Substitutions in a nanobody against a C-type lysozyme inhibitor domain

The site asked a binder to deal with charged side chains and small nonpolar ones side by side. Its strands carried several arginines, a glutamate and a tryptophan, while an adjoining alanine-rich loop offered mostly methyl groups and backbone. The target was a C-type lysozyme inhibitor domain-containing protein from Alphaproteobacteria, and the binder was a nanobody (VHH) of 122 residues. All structures and effects on binding came from computational prediction, and none was measured.

Target sequence: MRSLLIALPLFAMLASPAHATGGFVCRTAAEPAIEIAVGFGHTAGSALFAHRLQVDGRDVPVEAPQWWLDDGELRLVLTDPQANERLAVVKAVRKGDAYDGSVLYQGRHHWIRCRES

Starting binder: QVQLVESGGALVQPGGSLRLSCAASGFTFRVLMSRWYRQAPGKEREWVATIFYEDGITAYEDSVKGRFTISRDDARNTVYLQMNSLKPEDTAVYYCAKWFKIPGSIGSTVSWGQGTQVTVSS

Predicted structure:
């Protein structure tokens, strides 16, 4: 999983036709047990096909208005369904076949690892 | 539904050791991660240890590092918590939790055990 969109002007303007879909699942190792699962749509630059936030085994309703994925970085922003607040923000960098980084949740940073699913 | 059964809880003297087991039964899907938690009387449940099944990464709460080890036996569908150098403050009900991959869904679903009592007293 490398970049969905790097060539800034053309690909940003044209939202490519259907491509192979993919996804990532991110999990914290310590407390709290945060799992973020996302599915990318068929068109590069489109909204996420699916998104899910689970905290300590309980689903939390979210929307995913912003994301970025390329060969070096994965970034995700999850909000409440009405976009009143950011509930989780993931910033991760490529480490081999995974992306490692942190999730900001309830004002605290937690180590998190993301893998292609 | 997956059922988790903890075992191995007992009364033990300070400095002793116990091994807790958490076996999964019923319709089982691929396990992605397992964790141990504990809850002492009058306190909130706290996280103790984690193991990720794909890459074997483990993590521990600070007060148990070096004394507790989480491990697994895939052939027996069982996760273990080896507890050494036990202290009175380790007295609690210990719970296991497992995250399973459910086909057709993104992410995982968690199941919890009913708990096993560990008592450390002189």
């Amino acid at each position: 999983m490398r970049s969905l969109l790097i060539a800034l002007p053309l690909f940003a303007m044209l939202a490519s036709p259907a491509h192979a879909t993919g996804g990532f699942v991110c999990r914290t190792a310590a407390e709290p047990a945060i799992e973020i699962a996302v599915g990318f749509g068929h068109t590069a630059g489109s909204a996420l096909f699916a998104h899910r936030l689970q905290v300590d085994g309980r689903d939390v309703p979210v929307e995913a208005p912003q994301w970025w994925l390329d060969d070096g970085e994965l970034r995700l922003v999850l909000t409440d369904p009405q976009a009143n607040e950011r509930l989780a923000v993931v910033k991760a960098v490529r480490k081999g076949d995974a992306y490692d980084g942190s999730v900001l949740y309830q004002g605290r940073h937690h180590w998190i690892r993301c893998r292609e699913s | 539904q997956v059922q988790l059964v903890e075992s191995g809880g007992a009364l033990v003297q300070p400095g002793g050791s116990l091994r807790l087991s958490c076996a999964a039964s019923g319709f089982t899907f691929r396990v992605l991660m397992s964790r141990w938690y504990r809850q002492a009387p009058g306190k909130e449940r706290e996280w103790v240890a984690t193991i990720f099944y794909e890459d074997g990464i483990t993590a521990y709460e600070d007060s148990v590092k070096g004394r507790f080890t989480i491990s697994r036996d895939d052939a027996r569908n069982t996760v273990y918590l080896q507890m050494n150098s036990l202290k009175p403050e380790d007295t609690a009900v210990y719970y296991c939790a497992k995250w399973f991959k459910i086909p057709g869904s993104i992410g995982s679903t968690v199941s919890w055990g009913q708990g096993t009592q560990v008592t450390v007293s002189s």

Residues are numbered sequentially along each chain, without an antibody numbering scheme. Every substitution was made in the binder, on the best design so far, here called the working design.

1. With F to M at position 52 and K to D at position 101, the complex was predicted to form far more readily than with the starting binder. In CDR2, M52 lay against target R27 and A29 as the phenylalanine had, and binder I57 gained a contact with target W111. Position 101, in CDR3, had no lasting contact before or after. A flexible methionine may have let CDR2 settle, or the charge reversal may have suited an arginine-rich site. Both substitutions were carried forward.

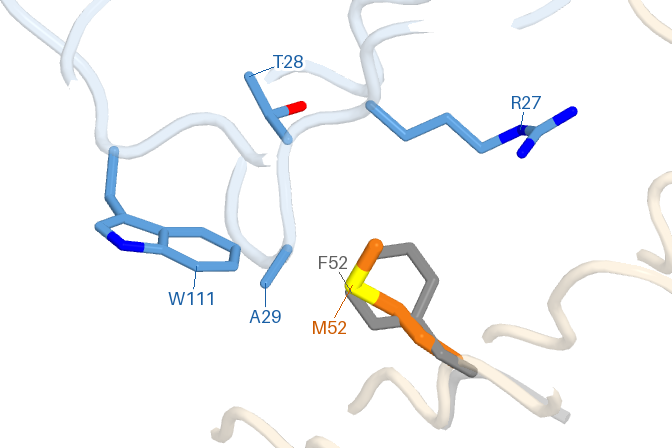
F to M at position 52 near target R27, A29 and W111, with the old side chain gray, the new one orange and target residues blue. The close-ups each come from a single predicted structure, whose polar contacts are dashed; the text follows the consensus of the predictions, so the two can differ.

2. The substitutions were G to N at position 104 and G to D at position 107, and the predicted outcome was a steep decline in binding. Of these CDR3 glycines, G104 had no regular partner and G107 grazed target E35, A37 and R52. The variant could not be placed reliably. Aspartate may have been crowded there or repelled by target E35, or the loop may have needed glycine's flexibility.

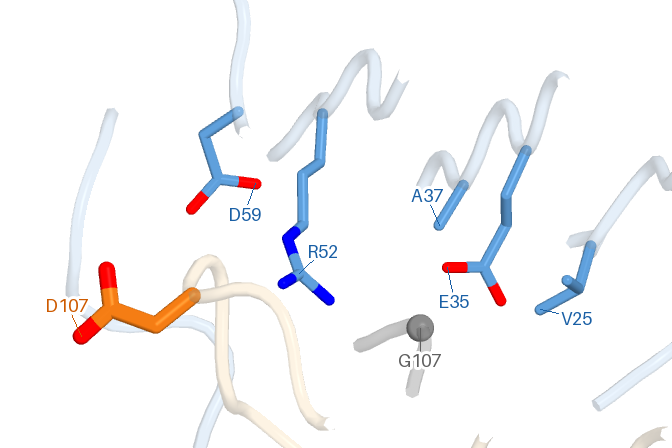
G to D at position 107, laid onto the earlier pose, near target E35, A37 and R52.

3. When R to L at position 35 and E to Q at position 54 were introduced, predicted binding was greatly weakened. Binder R35, in CDR1, had hydrogen-bonded to the backbone of target T28, A29 and A30 and rested on target A33. Binder E54, in CDR2, had formed a salt bridge with target R115. No dependable pose emerged. Leucine's side chain cannot donate hydrogen bonds and glutamine has no charge, so either loss could have mattered.

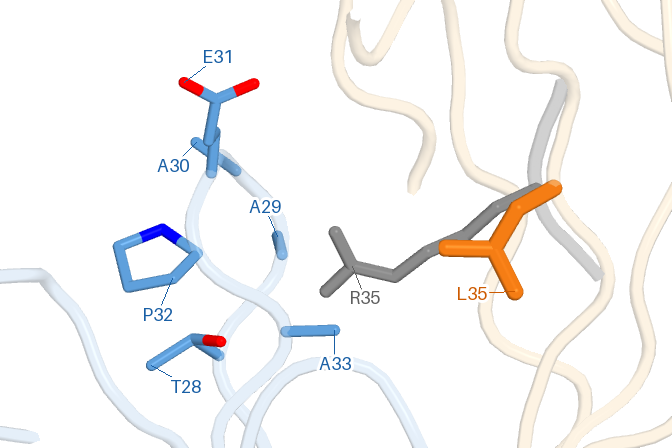
R to L at position 35, laid onto the earlier pose, beside target T28 to A33.

4. The design with I to D at position 57 and V to H at position 110 was predicted to perform far worse than the working design. I57 had leaned on target W111 and R113, and V110, in CDR3, on target G57. Making both nonpolar side chains polar probably spoiled this packing, although the new pose was too uncertain to show it.

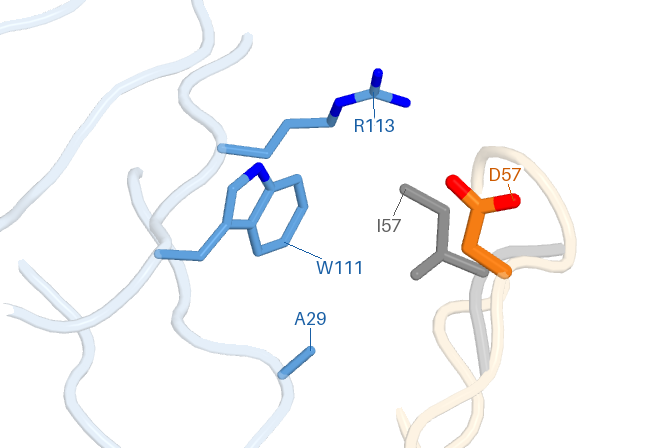
I to D at position 57, laid onto the earlier pose, near target W111 and R113.

5. Following S to V at position 105, the target was expected to be bound about as well as before. This CDR3 serine had no persistent contact, and valine only brushed target R52. Binder S108 gained a hydrogen bond to target R27 without evident benefit. Position 105 seemed peripheral, and the working design kept serine.

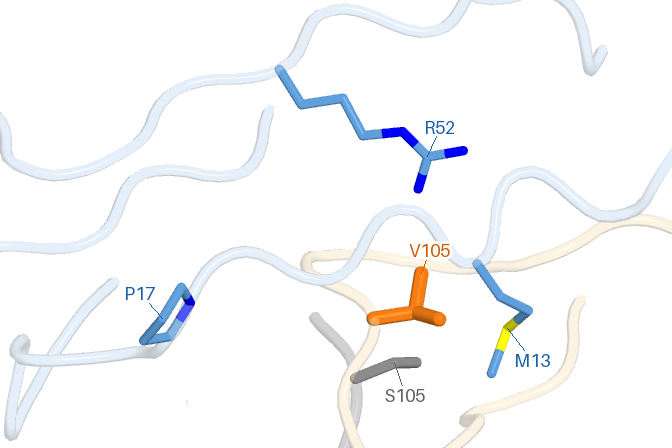
S to V at position 105, with target M13, P17 and R52.

6. With R to Y at position 35 and G to I at position 104, the modelled complex formed far less readily. No trustworthy pose was found. Tyrosine's hydroxyl probably could not replace arginine's hydrogen bonds to the target loop. G104 had no steady contact to lose, but a branched residue there might also have altered CDR3.

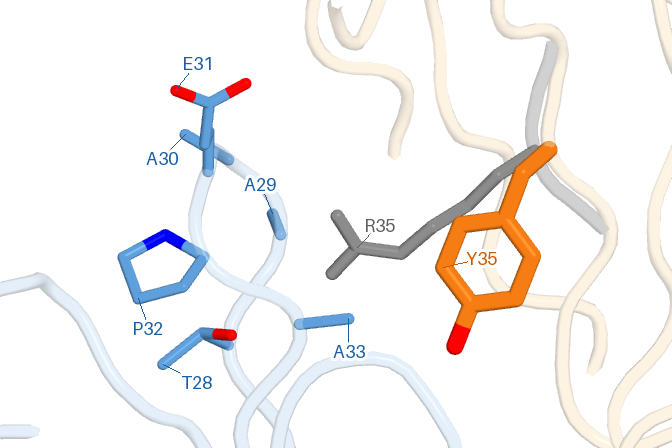
R to Y at position 35, laid onto the earlier pose, beside target T28 to A33.

7. This design carried S to N at position 105 and G to P at position 107, and computed binding declined sharply. Position 105 still had no stable partner. Proline pressed against target E35, R52 and Q54, and binder S108 gained a hydrogen bond to target R27. However, S108 lost its backbone hydrogen bond to target R52, and binder I106 left target A50. The rigid ring probably made its contacts at its neighbours' expense.

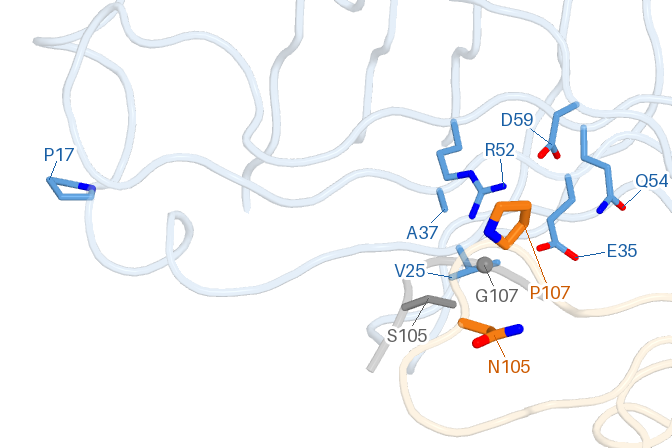
G to P at position 107 and S to N at position 105, with target E35, R52 and Q54.

8. When L to Y at position 32 and S to N at position 108 were introduced, modelled binding became much weaker. L32, in CDR1, had rested on target R27, whereas tyrosine only grazed target R115. S108 had made backbone hydrogen bonds to target E35, R52 and Q54 and a side-chain bond to E35, whereas asparagine kept only glancing contacts. The binder shifted, gaining contacts with target R113 and R115 while losing some made by its own R35 and E54. Either larger side chain could have displaced it.

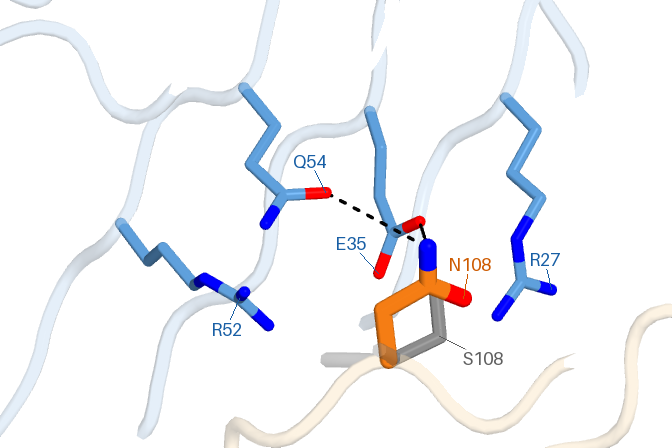
S to N at position 108, with target R27, E35, R52 and Q54.

9. The variant with T to I at position 50 performed far worse than the working design in the prediction. This CDR2 threonine had both touched target A29 and hydrogen-bonded to its backbone. With isoleucine the binder had no reliable placement, which suggested that the position needed the hydroxyl, the smaller size or both.

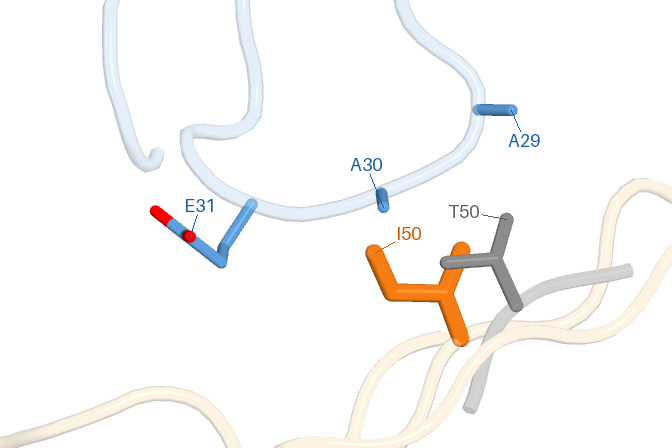
T to I at position 50, with target A29, A30 and E31.

10. Following M to Q at position 33, the target was predicted to be bound better than by the working design. The CDR1 methionine had lain against target R27, while glutamine only skimmed R27 and T28, and binder I57 lost its contact with target R113. These contacts did not explain the gain. Q33 was carried forward.

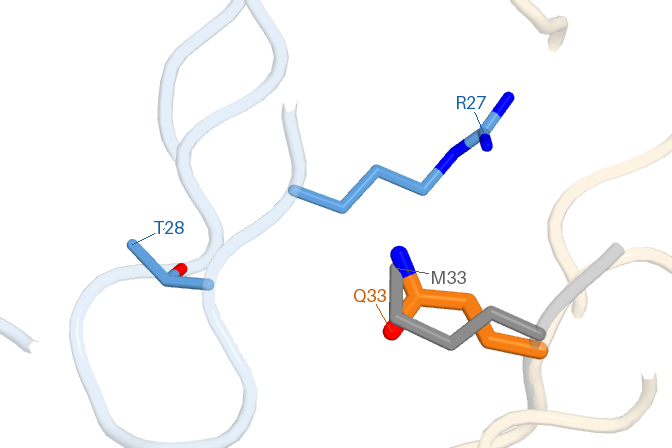
M to Q at position 33, with target R27 and T28.

11. With R to H at position 35 and S to R at position 108, the complex was expected to form far less readily. Its geometry could not be settled. Histidine was probably too short to reach the backbone of target T28 and A30, and arginine may have been too bulky where serine had bonded to target E35, R52 and Q54.

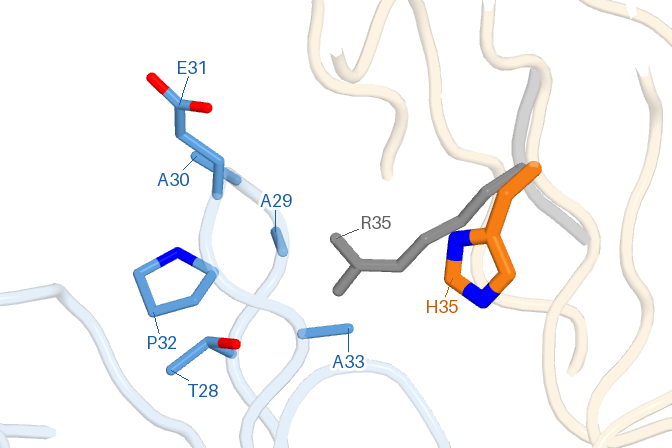
R to H at position 35, laid onto the earlier pose, beside target T28 to A33.

12. The substitutions were E to D at position 54 and D to K at position 101, and predicted binding was essentially unchanged. The shorter D54 lost the salt bridge to target R115, and position 101 had no lasting contact with either charge. Unless the two effects cancelled, neither that bridge nor the charge at 101 mattered much in this design. The working design kept E54 and D101.

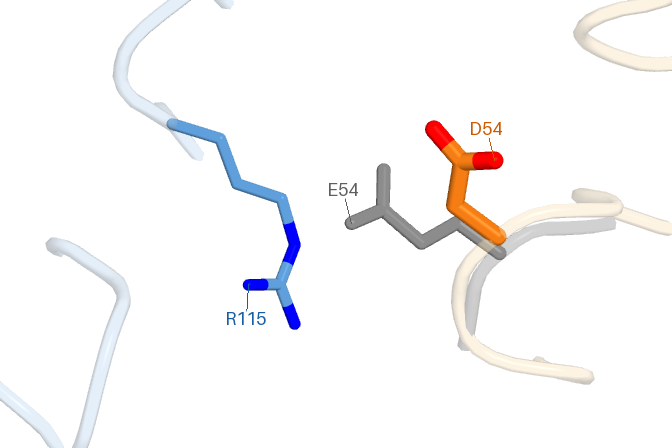
E to D at position 54, with target R115.

13. When R to I at position 35 was introduced alone, computed binding was severely weakened. No credible pose remained. Isoleucine might have offered packing to target A33, but its side chain could not bond to the backbone of target T28 and A30, which pointed to arginine's reach and polar tip as the useful features.

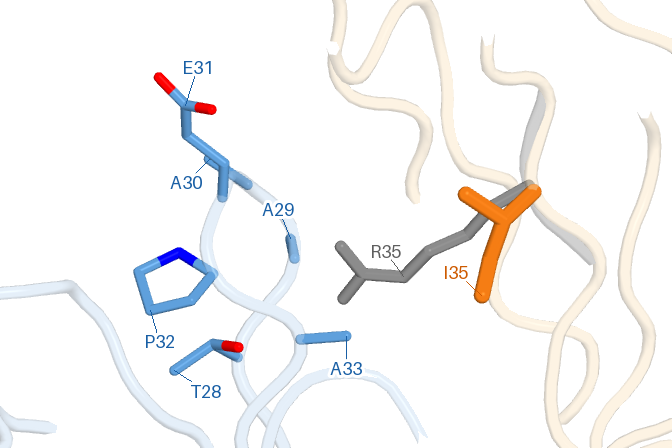
R to I at position 35, laid onto the earlier pose, beside target T28 to A33.

14. The design with R to M at position 35 and I to D at position 57 was predicted to fare far worse than the working design. It could not be positioned with confidence. Methionine kept much of arginine's length but none of its donors for the target loop, and aspartate was probably a poor replacement for isoleucine against target W111. Their effects could not be separated.

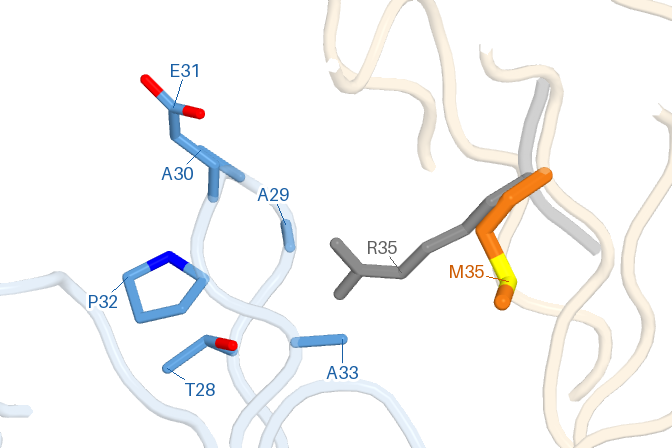
R to M at position 35, laid onto the earlier pose, beside target T28 to A33.

15. Following Q to I at position 33 and G to F at position 107, the target was expected to be bound far less well. I33 settled against target R27, and F107 against target A37 and R52. Meanwhile binder L32 lost target R27, binder I106 lost target A50, and binder R35 lost its bond to target A30. Proline at 107 had cost I106 the same contact, so crowding there was a plausible cause.

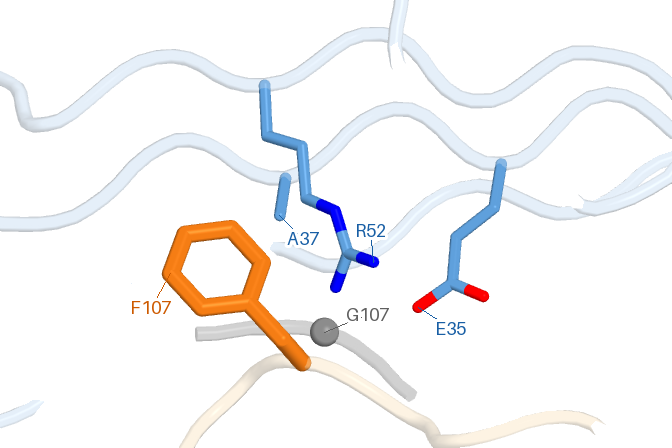
G to F at position 107, with target E35, A37 and R52.

16. With L to P at position 32 and Q to V at position 33, the complex was predicted to form more readily. Proline kept leucine's contact with target R27, and valine lay against that arginine where glutamine had only skimmed it. Binder D101 gained a salt bridge to R27 and binder M52 reached target W111, although binder R35 lost its bond to target A30. The compact pair may have shaped CDR1 to fit R27 better. Both substitutions were carried forward.

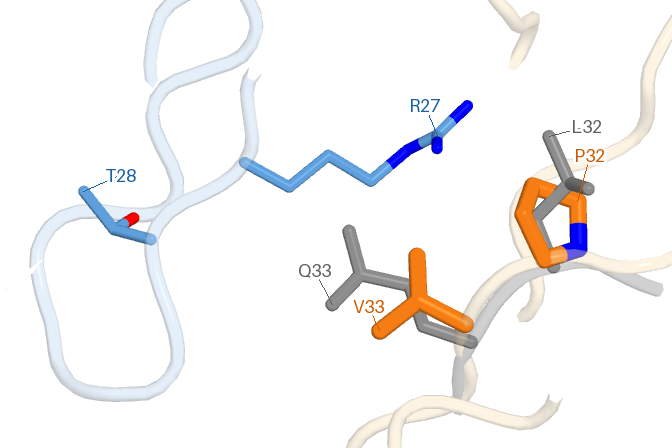
L to P at position 32 and Q to V at position 33, with target R27 and T28.

17. The sole substitution was R to Y at position 35, and the outcome was a large decline in predicted binding. The arginine had by now bonded only to the backbone of target T28, while still touching target A33, yet tyrosine left no reliable pose. This suggested that tyrosine alone could have accounted for the result of design 6.

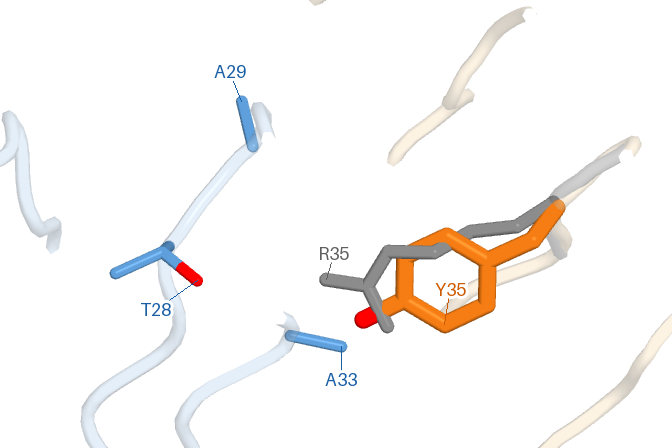
R to Y at position 35, laid onto the earlier pose, beside target T28, A29 and A33.

18. When V to P at position 33 was introduced, modelled binding was greatly weakened. P33 still lay against target R27, and binder M52 regained contact with it, but binder P32 lost its own. Consecutive prolines restrict the backbone, and the second removes an amide hydrogen, so CDR1 may have been forced out of shape. Valine was retained.

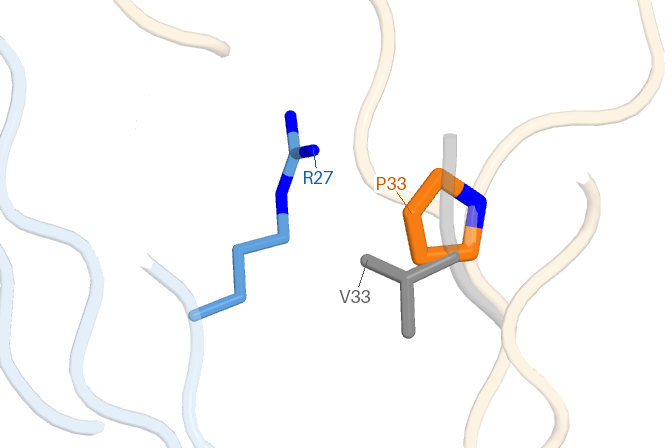
V to P at position 33, with target R27.

Design 16 was the best overall, with a confidently modelled interface and far better predicted binding than the starting binder. It differed from the start by L to P at position 32, M to V at position 33, F to M at position 52 and K to D at position 101.

Final binder: QVQLVESGGALVQPGGSLRLSCAASGFTFRVPVSRWYRQAPGKEREWVATIMYEDGITAYEDSVKGRFTISRDDARNTVYLQMNSLKPEDTAVYYCAKWFDIPGSIGSTVSWGQGTQVTVSS

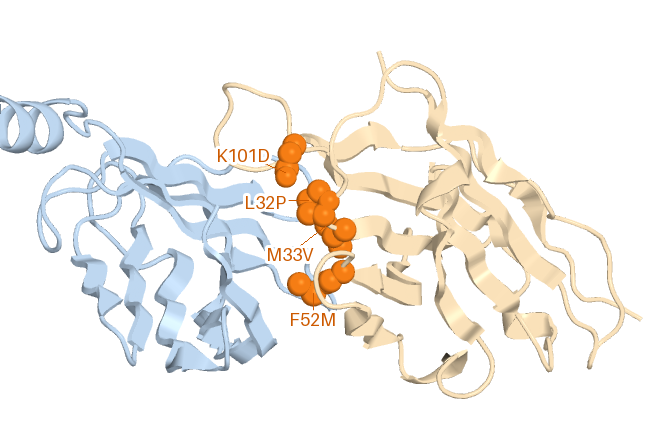
The final complex, with the target pale blue, the binder pale orange and side chains that differ from the start as orange spheres.

The predictions favored a binder that hydrogen-bonded to the backbone of the target's alanine-rich loop, using arginine at position 35 and threonine at position 50. Single substitutions supported both, and every design without R35 fared far worse. Along the target's strands, they favored glycine at 107 and serine at 108, a small pair that appeared to let the CDR3 backbone approach target E35, R52 and Q54. That evidence came only from paired substitutions.

Around target R27, the favored arrangement was compact P32 and V33 with acidic D101, though none was shown to help alone. Nonpolar M52 and I57 covered target W111, and nonpolar I106 and V110 added packing from CDR3. Binder E54 and D55 supplied negative charge to the patch formed by target R113 and R115, with E54 apparently dispensable. Binder W47 and W99 also contacted the target but, like D55 and I106, were never varied. The predictions argued against nonpolar or aromatic replacements at 35, isoleucine at 50 and consecutive prolines at 32 and 33, and less directly against added bulk at 107 or 108 and aspartate at 57.